The target is a DUF2750 domain-containing protein.

Target sequence: MTQSNTPNVPNDPSERFNLFFKAAATDKKIWLLIDEHGSVMLNTEDEECVPVWPSEEHALMWATGEWEGFTAEPISLAKWKSRWTHGLEDDELSLVVFPDQEGEGIVLYPDEFEMELTKREAKVKK

Starting binder sequence: LRRAAKLKPSERPAYFAMWMLLRMYFLELADEDDAEYVEIIRSWKSAEDYREFREANPEKNRALYERFLELKAQ

Structure prediction before any mutation:
């Protein structure tokens, strides 16, 4: 028998935003959902966005249906700041923070995302 | 500051993510037996170079991905 322990996914995108950055700053990692071709990508009319999640479990909630077989991949905050922020900017990609399964989430430019990470890291550290 | 948006799945993956992951794992964790892969990965100057490689070399790309999974499991 398999029981699902559904992680907390608040309905409010602002609440998910705060939960994401608190978790990322505490755990010092960000989670993507990937397969052999790359990451899940979600789009607005004008922007291509890479989704990020606060935990492995949250990312894996998306690994169903058309994304069956995708895996959760952790990226350290250090690697994010040293390589990913710049790379996303060069490819003109944005981020969607902890989207719900209806596809709603707060969208940030990579530099705005890094600024928020740094701000939240300072709050976790005395 | 950006506001909440409703998003739809893209028809294409973000190749950038796999390009970055291959570089992270092979350039930091690969051993001497991975030298050919390391040389290939170092030759990519952009995510587009990776995309072109995988289109031209499907079998080698699959082997590379399988090795990436092994490195990741370490």
């Amino acid at each position: 028998m398999t029981q699902s322990n559904t992680p907390n996914v608040p309905n409010d995108p602002s609440e998910r935003f705060n939960l994401f950055f608190k978790a990322a700053a505490t755990d010092k990692k960000i989670w993507l959902l990937i397969d052999e071709h790359g990451s899940v990508m979600l789009n607005t009319e004008d922007e291509e966005c890479v989704p990020v999640w606060p935990s492995e479990e949250h990312a894996l909630m998306w690994a169903t249906g058309e994304w069956e077989g995708f895996t959760a991949e952790p990226i350290s905050l250090a690697k994010w700041k040293s390589r990913w922020t710049h790379g996303l900017e060069d490819d003109e990609l944005s981020l969607v923070v902890f989207p719900d399964q209806e596809g709603e989430g707060i969208v940030l430019y990579p530099d705005e995302f890094e600024m928020e990470l740094t701000k939240r890291e300072a709050k976790v550290k005395k | 500051l950006r506001r909440a948006a409703k998003l739809k799945p893209s028809e294409r993956p973000a190749y950038f993510a796999m390009w970055m992951l291959l570089r992270m794992y092979f350039l930091e964790l690969a051993d001497e037996d991975d030298a050919e892969y390391v040389e290939i990965i170092r030759s990519w100057k952009s995510a587009e170079d990776y995309r072109e490689f995988r289109e031209a070399n499907p079998e080698k790309n699959r082997a590379l991905y399988e090795r990436f999974l092994e490195l990741k499991a370490q």

All structures and outcomes here are model predictions, and none has been checked by experiment.

Q: What happens when the binder's Met24, in its first helix, changes to Glu?

A: The variant is predicted to bind better than the starting design and becomes the baseline, the best design so far. Met24 rests against the target's Lys79 and Trp84. Glu keeps the Lys79 contact and hydrogen bonds to Trp84. Its negative charge plausibly suits a patch that carries both Lys79 and Arg83.

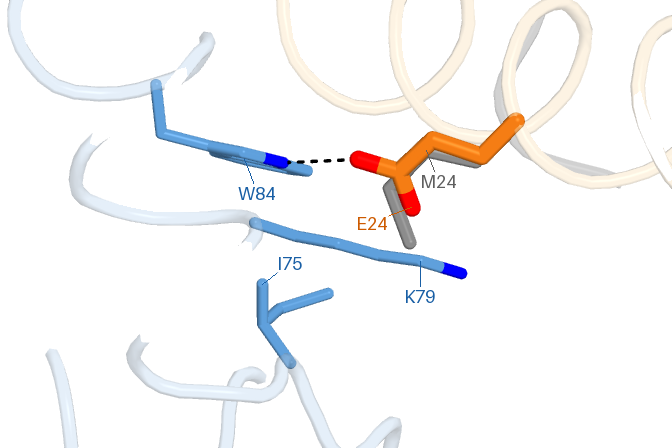
Met24 to Glu near Ile75, Lys79 and Trp84, with the old side chain in gray, the new one in orange and target residues in blue. In every panel, a dashed line is a polar contact in that particular model; the text follows the consensus of the predictions, so the two can differ.

Q: How does Glu11 to Pro fare, in the loop before the first helix?

A: It is predicted to be neutral, so Glu11 stays. The glutamate has no consistent target partner, and proline only grazes the target's Asn43, leaving little to gain or lose.

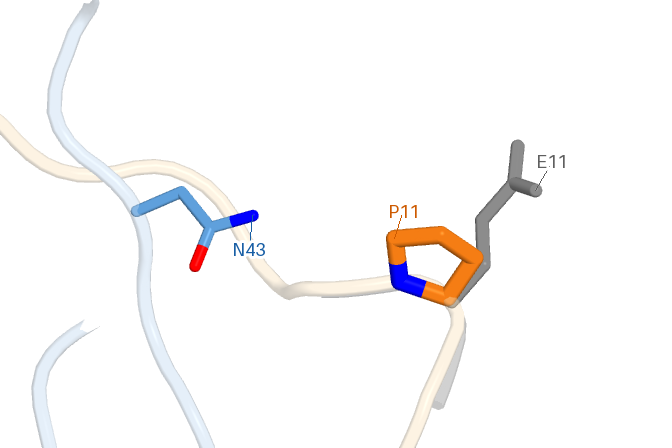
Glu11 to Pro beside the target's Asn43.

Q: What about Arg54 to Tyr, in the binder's third helix?

A: This substitution is expected to help, and it joins the baseline. Arg54 both hydrogen bonds to the target's His37 and lies against it, while Tyr keeps only the packing. An aromatic ring may be the better partner for histidine's flat face. The binder's Asn61 also gains a hydrogen bond to the backbone of the target's Glu36, which could contribute.

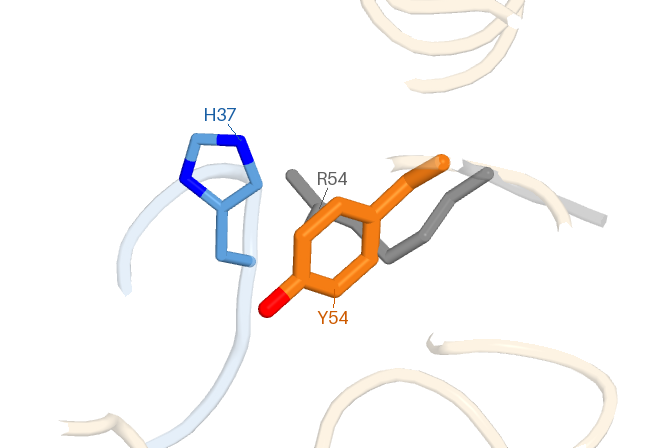
Arg54 to Tyr beside the target's His37.

Q: What does Lys8 to Ser do, just after the binder's short strand?

A: The variant scores level with the baseline and is set aside. Both residues hydrogen bond to the target's Asn43 backbone to backbone, an interaction that does not need lysine's long side chain.

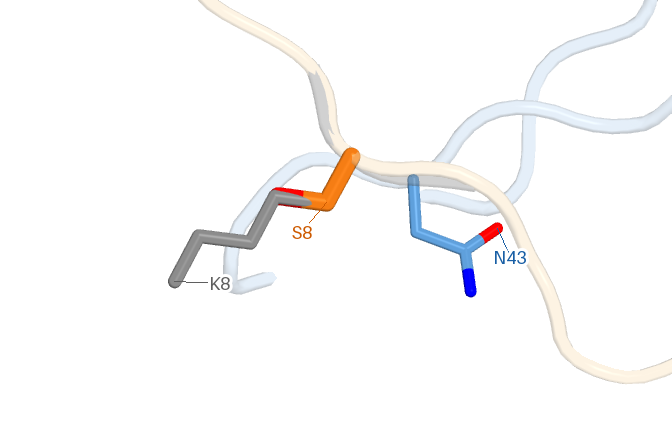
Lys8 to Ser beside the target's Asn43.

Q: How does the binder respond to Glu24 to Arg?

A: It is predicted to bind worse, so Glu24 remains. Arg still touches the target's Lys79 and reaches the backbone of Pro74, but the hydrogen bond to Trp84 is gone. That loss, along with a positive charge placed beside a lysine, probably explains the drop.

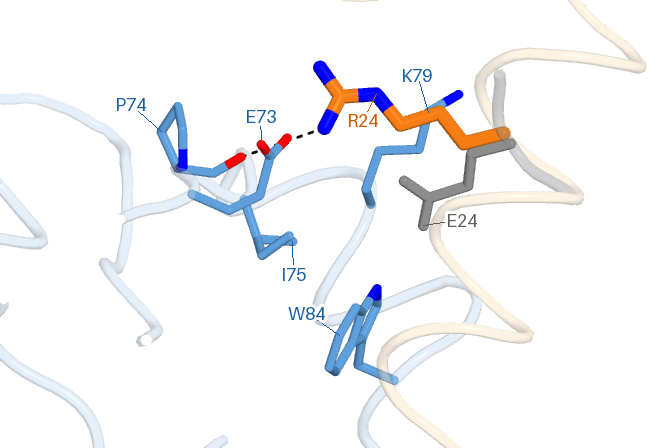
Glu24 to Arg among the target's Glu73, Pro74, Ile75, Lys79 and Trp84.

Q: What is the effect of Ala5 to Ile, in the binder's strand?

A: No real change in binding is predicted, and Ala5 is retained. Ile preserves the backbone hydrogen bond to the target's Gly105 and adds packing against Thr44. The backbone pairing seems to matter more here than side-chain size.

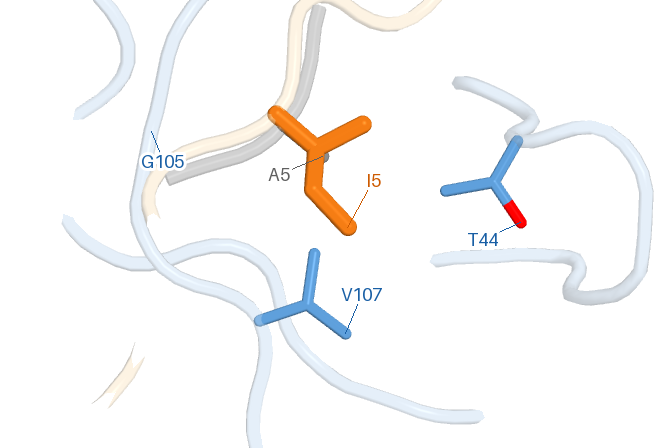
Ala5 to Ile near the target's Thr44, Gly105 and Val107.

Q: What happens with Leu7 to Asp in the strand, Lys8 to Thr just after it, and Tyr25 to Asn in the first helix?

A: Together they are predicted to weaken binding greatly, and all are dropped. Leu7 nestles among the target's Leu42, Asn43, Thr44, Cys49, Val96 and Val107, whereas Asp touches only Asn43. The backbone hydrogen bonds from binder positions 5, 7 and 8 to the target's Gly105, Gly103 and Asn43 all disappear. Position 25 switches its hydrogen bond from the target's Glu73 to Lys79. A charge in a largely nonpolar pocket is a likely culprit, though this variant cannot separate the substitutions.

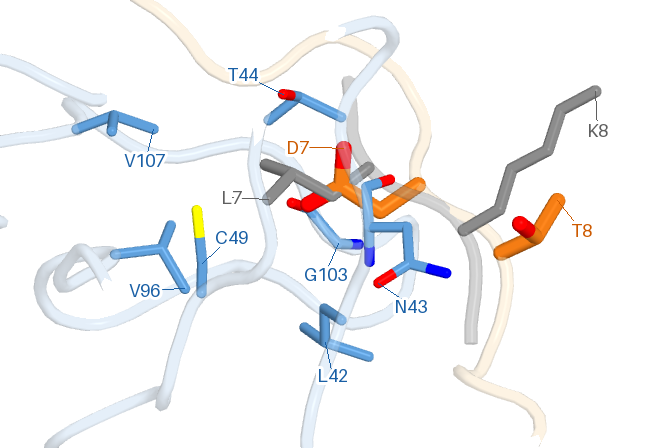
Leu7 to Asp and Lys8 to Thr near the target's Leu42, Asn43, Cys49, Val96 and Val107.

Q: And Ala17 to Val, in the first helix?

A: The prediction is neutral, leaving the baseline as it is. Like Ala, Val sits against the target's Ser39 and Trp84, and it also reaches Val50. There appears to be room for a slightly larger nonpolar group, but no reward for it.

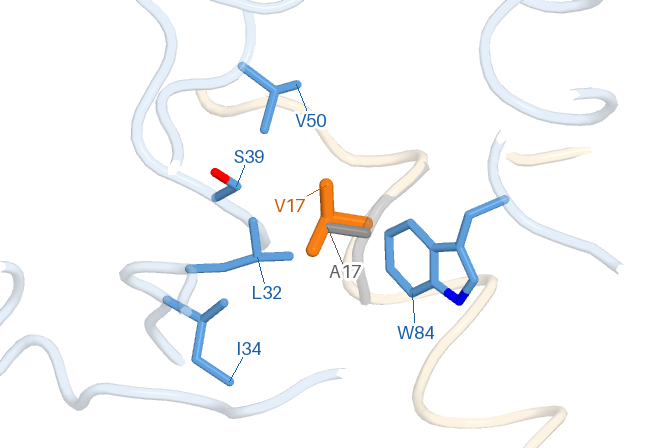
Ala17 to Val near the target's Ser39, Val50 and Trp84.

Q: Does Arg3 to Gln, near the binder's N-terminus, change anything?

A: It is expected neither to help nor to hurt, and it is not kept. Either residue only brushes the target's Ile106 and Val107, so this charge seems to matter little.

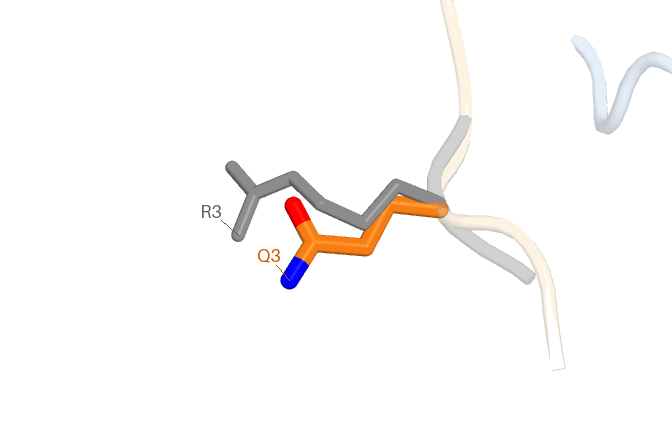
Arg3 to Gln, with no target residue close enough to be drawn.

Q: What comes of combining Leu1 to Val at the N-terminus, Lys8 to Asp in the loop, and Phe16 to Trp in the first helix?

A: The variant scores far below the baseline and is discarded. Val1 settles against the target's Phe17, where Leu1 had only glancing contacts elsewhere, and Asp8 keeps the backbone bond to the target's Asn43. Phe16 fits among the target's Trp84, Gly87, Leu88, Asp91 and Leu93, but Trp loses Gly87 and Asp91. The larger ring may fit poorly, although the other substitutions could share the blame.

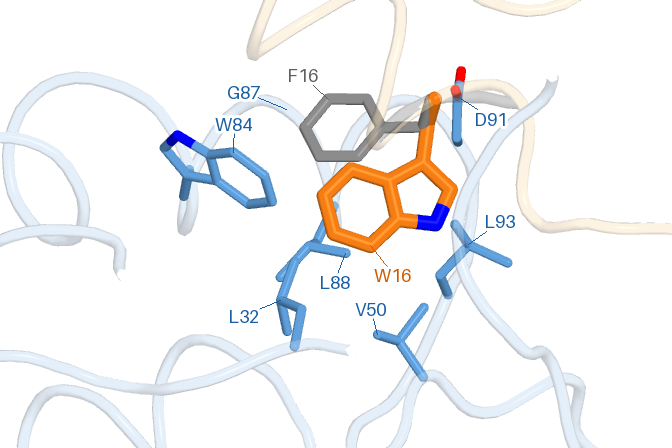
Phe16 to Trp near the target's Trp84, Gly87, Leu88, Asp91 and Leu93.

Q: What does Leu7 to Val do by itself?

A: Binding is predicted to stay about the same, and Leu7 is retained. Val no longer reaches the target's Thr44, Cys49, Val96 or Val107, yet it still packs against Leu42 and Asn43 and keeps the backbone bond to Gly103. Set beside the Asp variant, this suggests that a nonpolar side chain and intact backbone pairing count for more than filling the pocket.

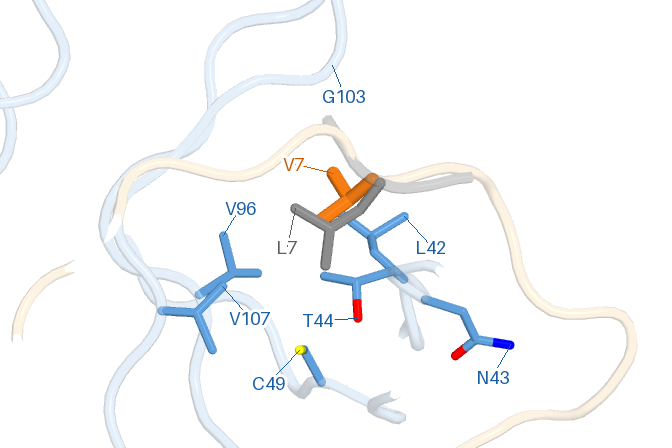
Leu7 to Val near the target's Leu42, Asn43, Cys49, Val96, Gly103 and Val107.

Q: How does Tyr50 to Phe fare, in the third helix?

A: It is predicted to strengthen binding and is carried into the baseline. Removing the hydroxyl costs a hydrogen bond to the backbone of the target's Glu36, and the ring now rests against His37. As at binder position 54, ring packing on this histidine appears to be worth more than the hydrogen bond given up.

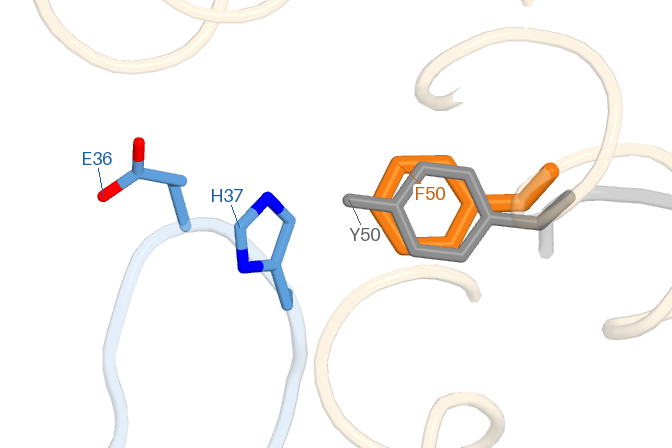
Tyr50 to Phe beside the target's Glu36 and His37.

Q: What about Met20 to Val and Glu24 to Asn in the first helix, with Tyr65 to Trp in the fourth?

A: The combination is expected to hurt badly, so the baseline stands. Val20 keeps the target's Trp84 but loses Arg83. Asn24 gives up the hydrogen bond to Trp84 and only skims Lys79 and Arg83. Trp65 adds the target's Ile34 to the Asp35 and Glu36 contacts that Tyr makes. A looser hold around Lys79 and Trp84 would fit the earlier results at position 24, but no single substitution is isolated.

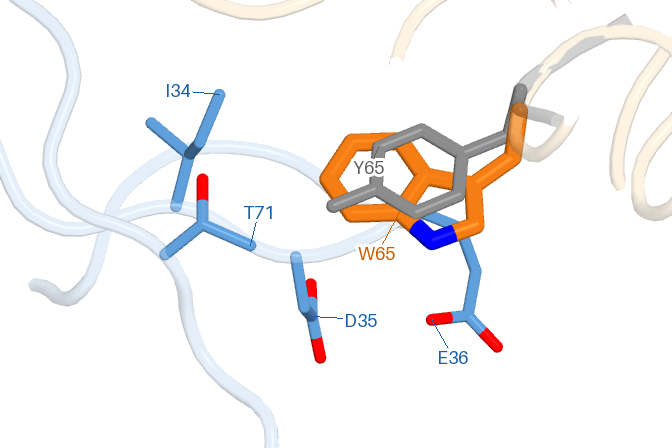
Tyr65 to Trp near the target's Ile34, Asp35, Glu36 and Thr71.

Q: What is the effect of Phe53 to Trp, in the third helix?

A: The variant is predicted to bind much worse and is not adopted. Neither residue makes a lasting target contact, so direct interactions do not explain this. Among other shifts, the binder's Tyr25 loses its hydrogen bond to the target's Glu73, and the binder's Phe68 leaves the target's Ile34. The bulkier ring may disturb how the binder's own helices pack.

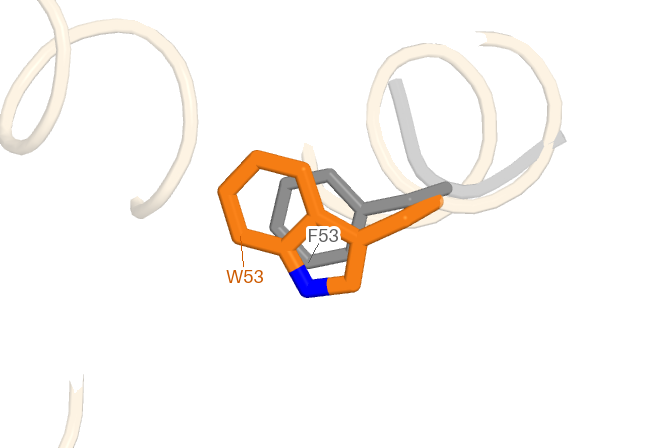
Phe53 to Trp, with no target residue near enough to be shown.

Q: What happens with Tyr15 to Glu in the first helix, Ala30 to Gly in a loop, and Glu66 to Gln in the fourth helix?

A: The set is predicted to be beneficial, and all three enter the baseline. Position 15 only grazes the target's His37 and Gly38 before and after, while positions 30 and 66 have no regular target partner. Elsewhere, the binder's Lys6 moves from the target's Glu104 to Glu102. These contacts offer no clear reason for the gain, and no one substitution can take the credit.

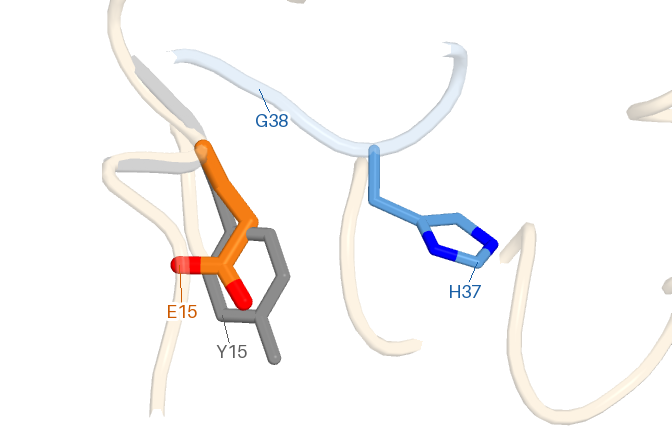
Tyr15 to Glu near the target's His37 and Gly38.

Q: How do Lys8 to His in the loop, Met18 to Tyr in the first helix, and Tyr65 to Arg in the fourth fare together?

A: They score far below the baseline, and none is kept. His8 preserves the backbone bond to the target's Asn43. Position 18 shifts from the target's His37 to Glu36, and Arg65 touches Glu36 but loses Asp35. Farther away, the binder's Leu7 and Leu21 lose the target's Val107 and Ile75, respectively. Poorer packing around the target's Asp35 to His37 loop is one possible cause, but the individual effects are unresolved.

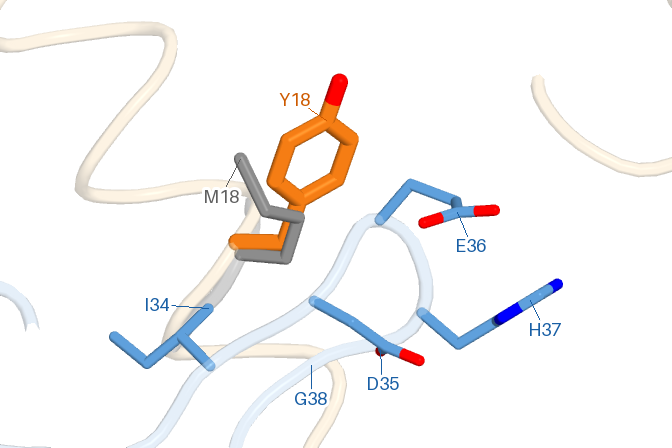
Met18 to Tyr beside the target's Ile34, Asp35, Glu36, His37 and Gly38.

The best design overall carries Tyr15 to Glu, Met24 to Glu, Ala30 to Gly, Tyr50 to Phe, Arg54 to Tyr and Glu66 to Gln. It is predicted to bind far better than the starting design, with a confidently modelled interface.

Final binder sequence: LRRAAKLKPSERPAEFAMWMLLREYFLELGDEDDAEYVEIIRSWKSAEDFREFYEANPEKNRALYQRFLELKAQ

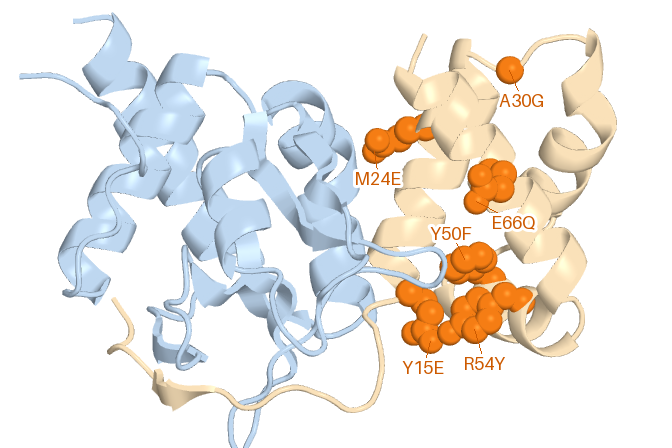
The final complex, with the target in pale blue, the binder in pale orange and side chains that differ from the start as orange spheres.

For this target, the predictions favor an extended binder segment whose positions 5, 7, 8, 10 and 14 make backbone hydrogen bonds to the target's Gly105, Gly103, Asn43, Met41 and Ser39. Side chains can vary at 5 and 8, while 7 appears to need a nonpolar one such as Leu or Val.

In the first helix, the favored design gathers Phe16, a small residue at 17, Met20 and Leu21 around the target's Trp84. Glu is preferred at binder position 24, beside the target's Lys79 and Trp84, with the binder's Glu28 forming a salt bridge to that lysine. The target's His37 is best served by aromatic rings, Phe at binder position 50 and Tyr at 54. The binder's Tyr25 and Lys72 engage the target's Glu73, and its Tyr65 rests against Asp35 and Glu36.

The predictions argue against Arg at binder position 24 and Trp at 53. Asp at 7, Trp at 16, Tyr at 18, Val at 20, Asn at 24 or 25, and Trp or Arg at 65 also deserve caution, though each appears only in a poorly scoring combination.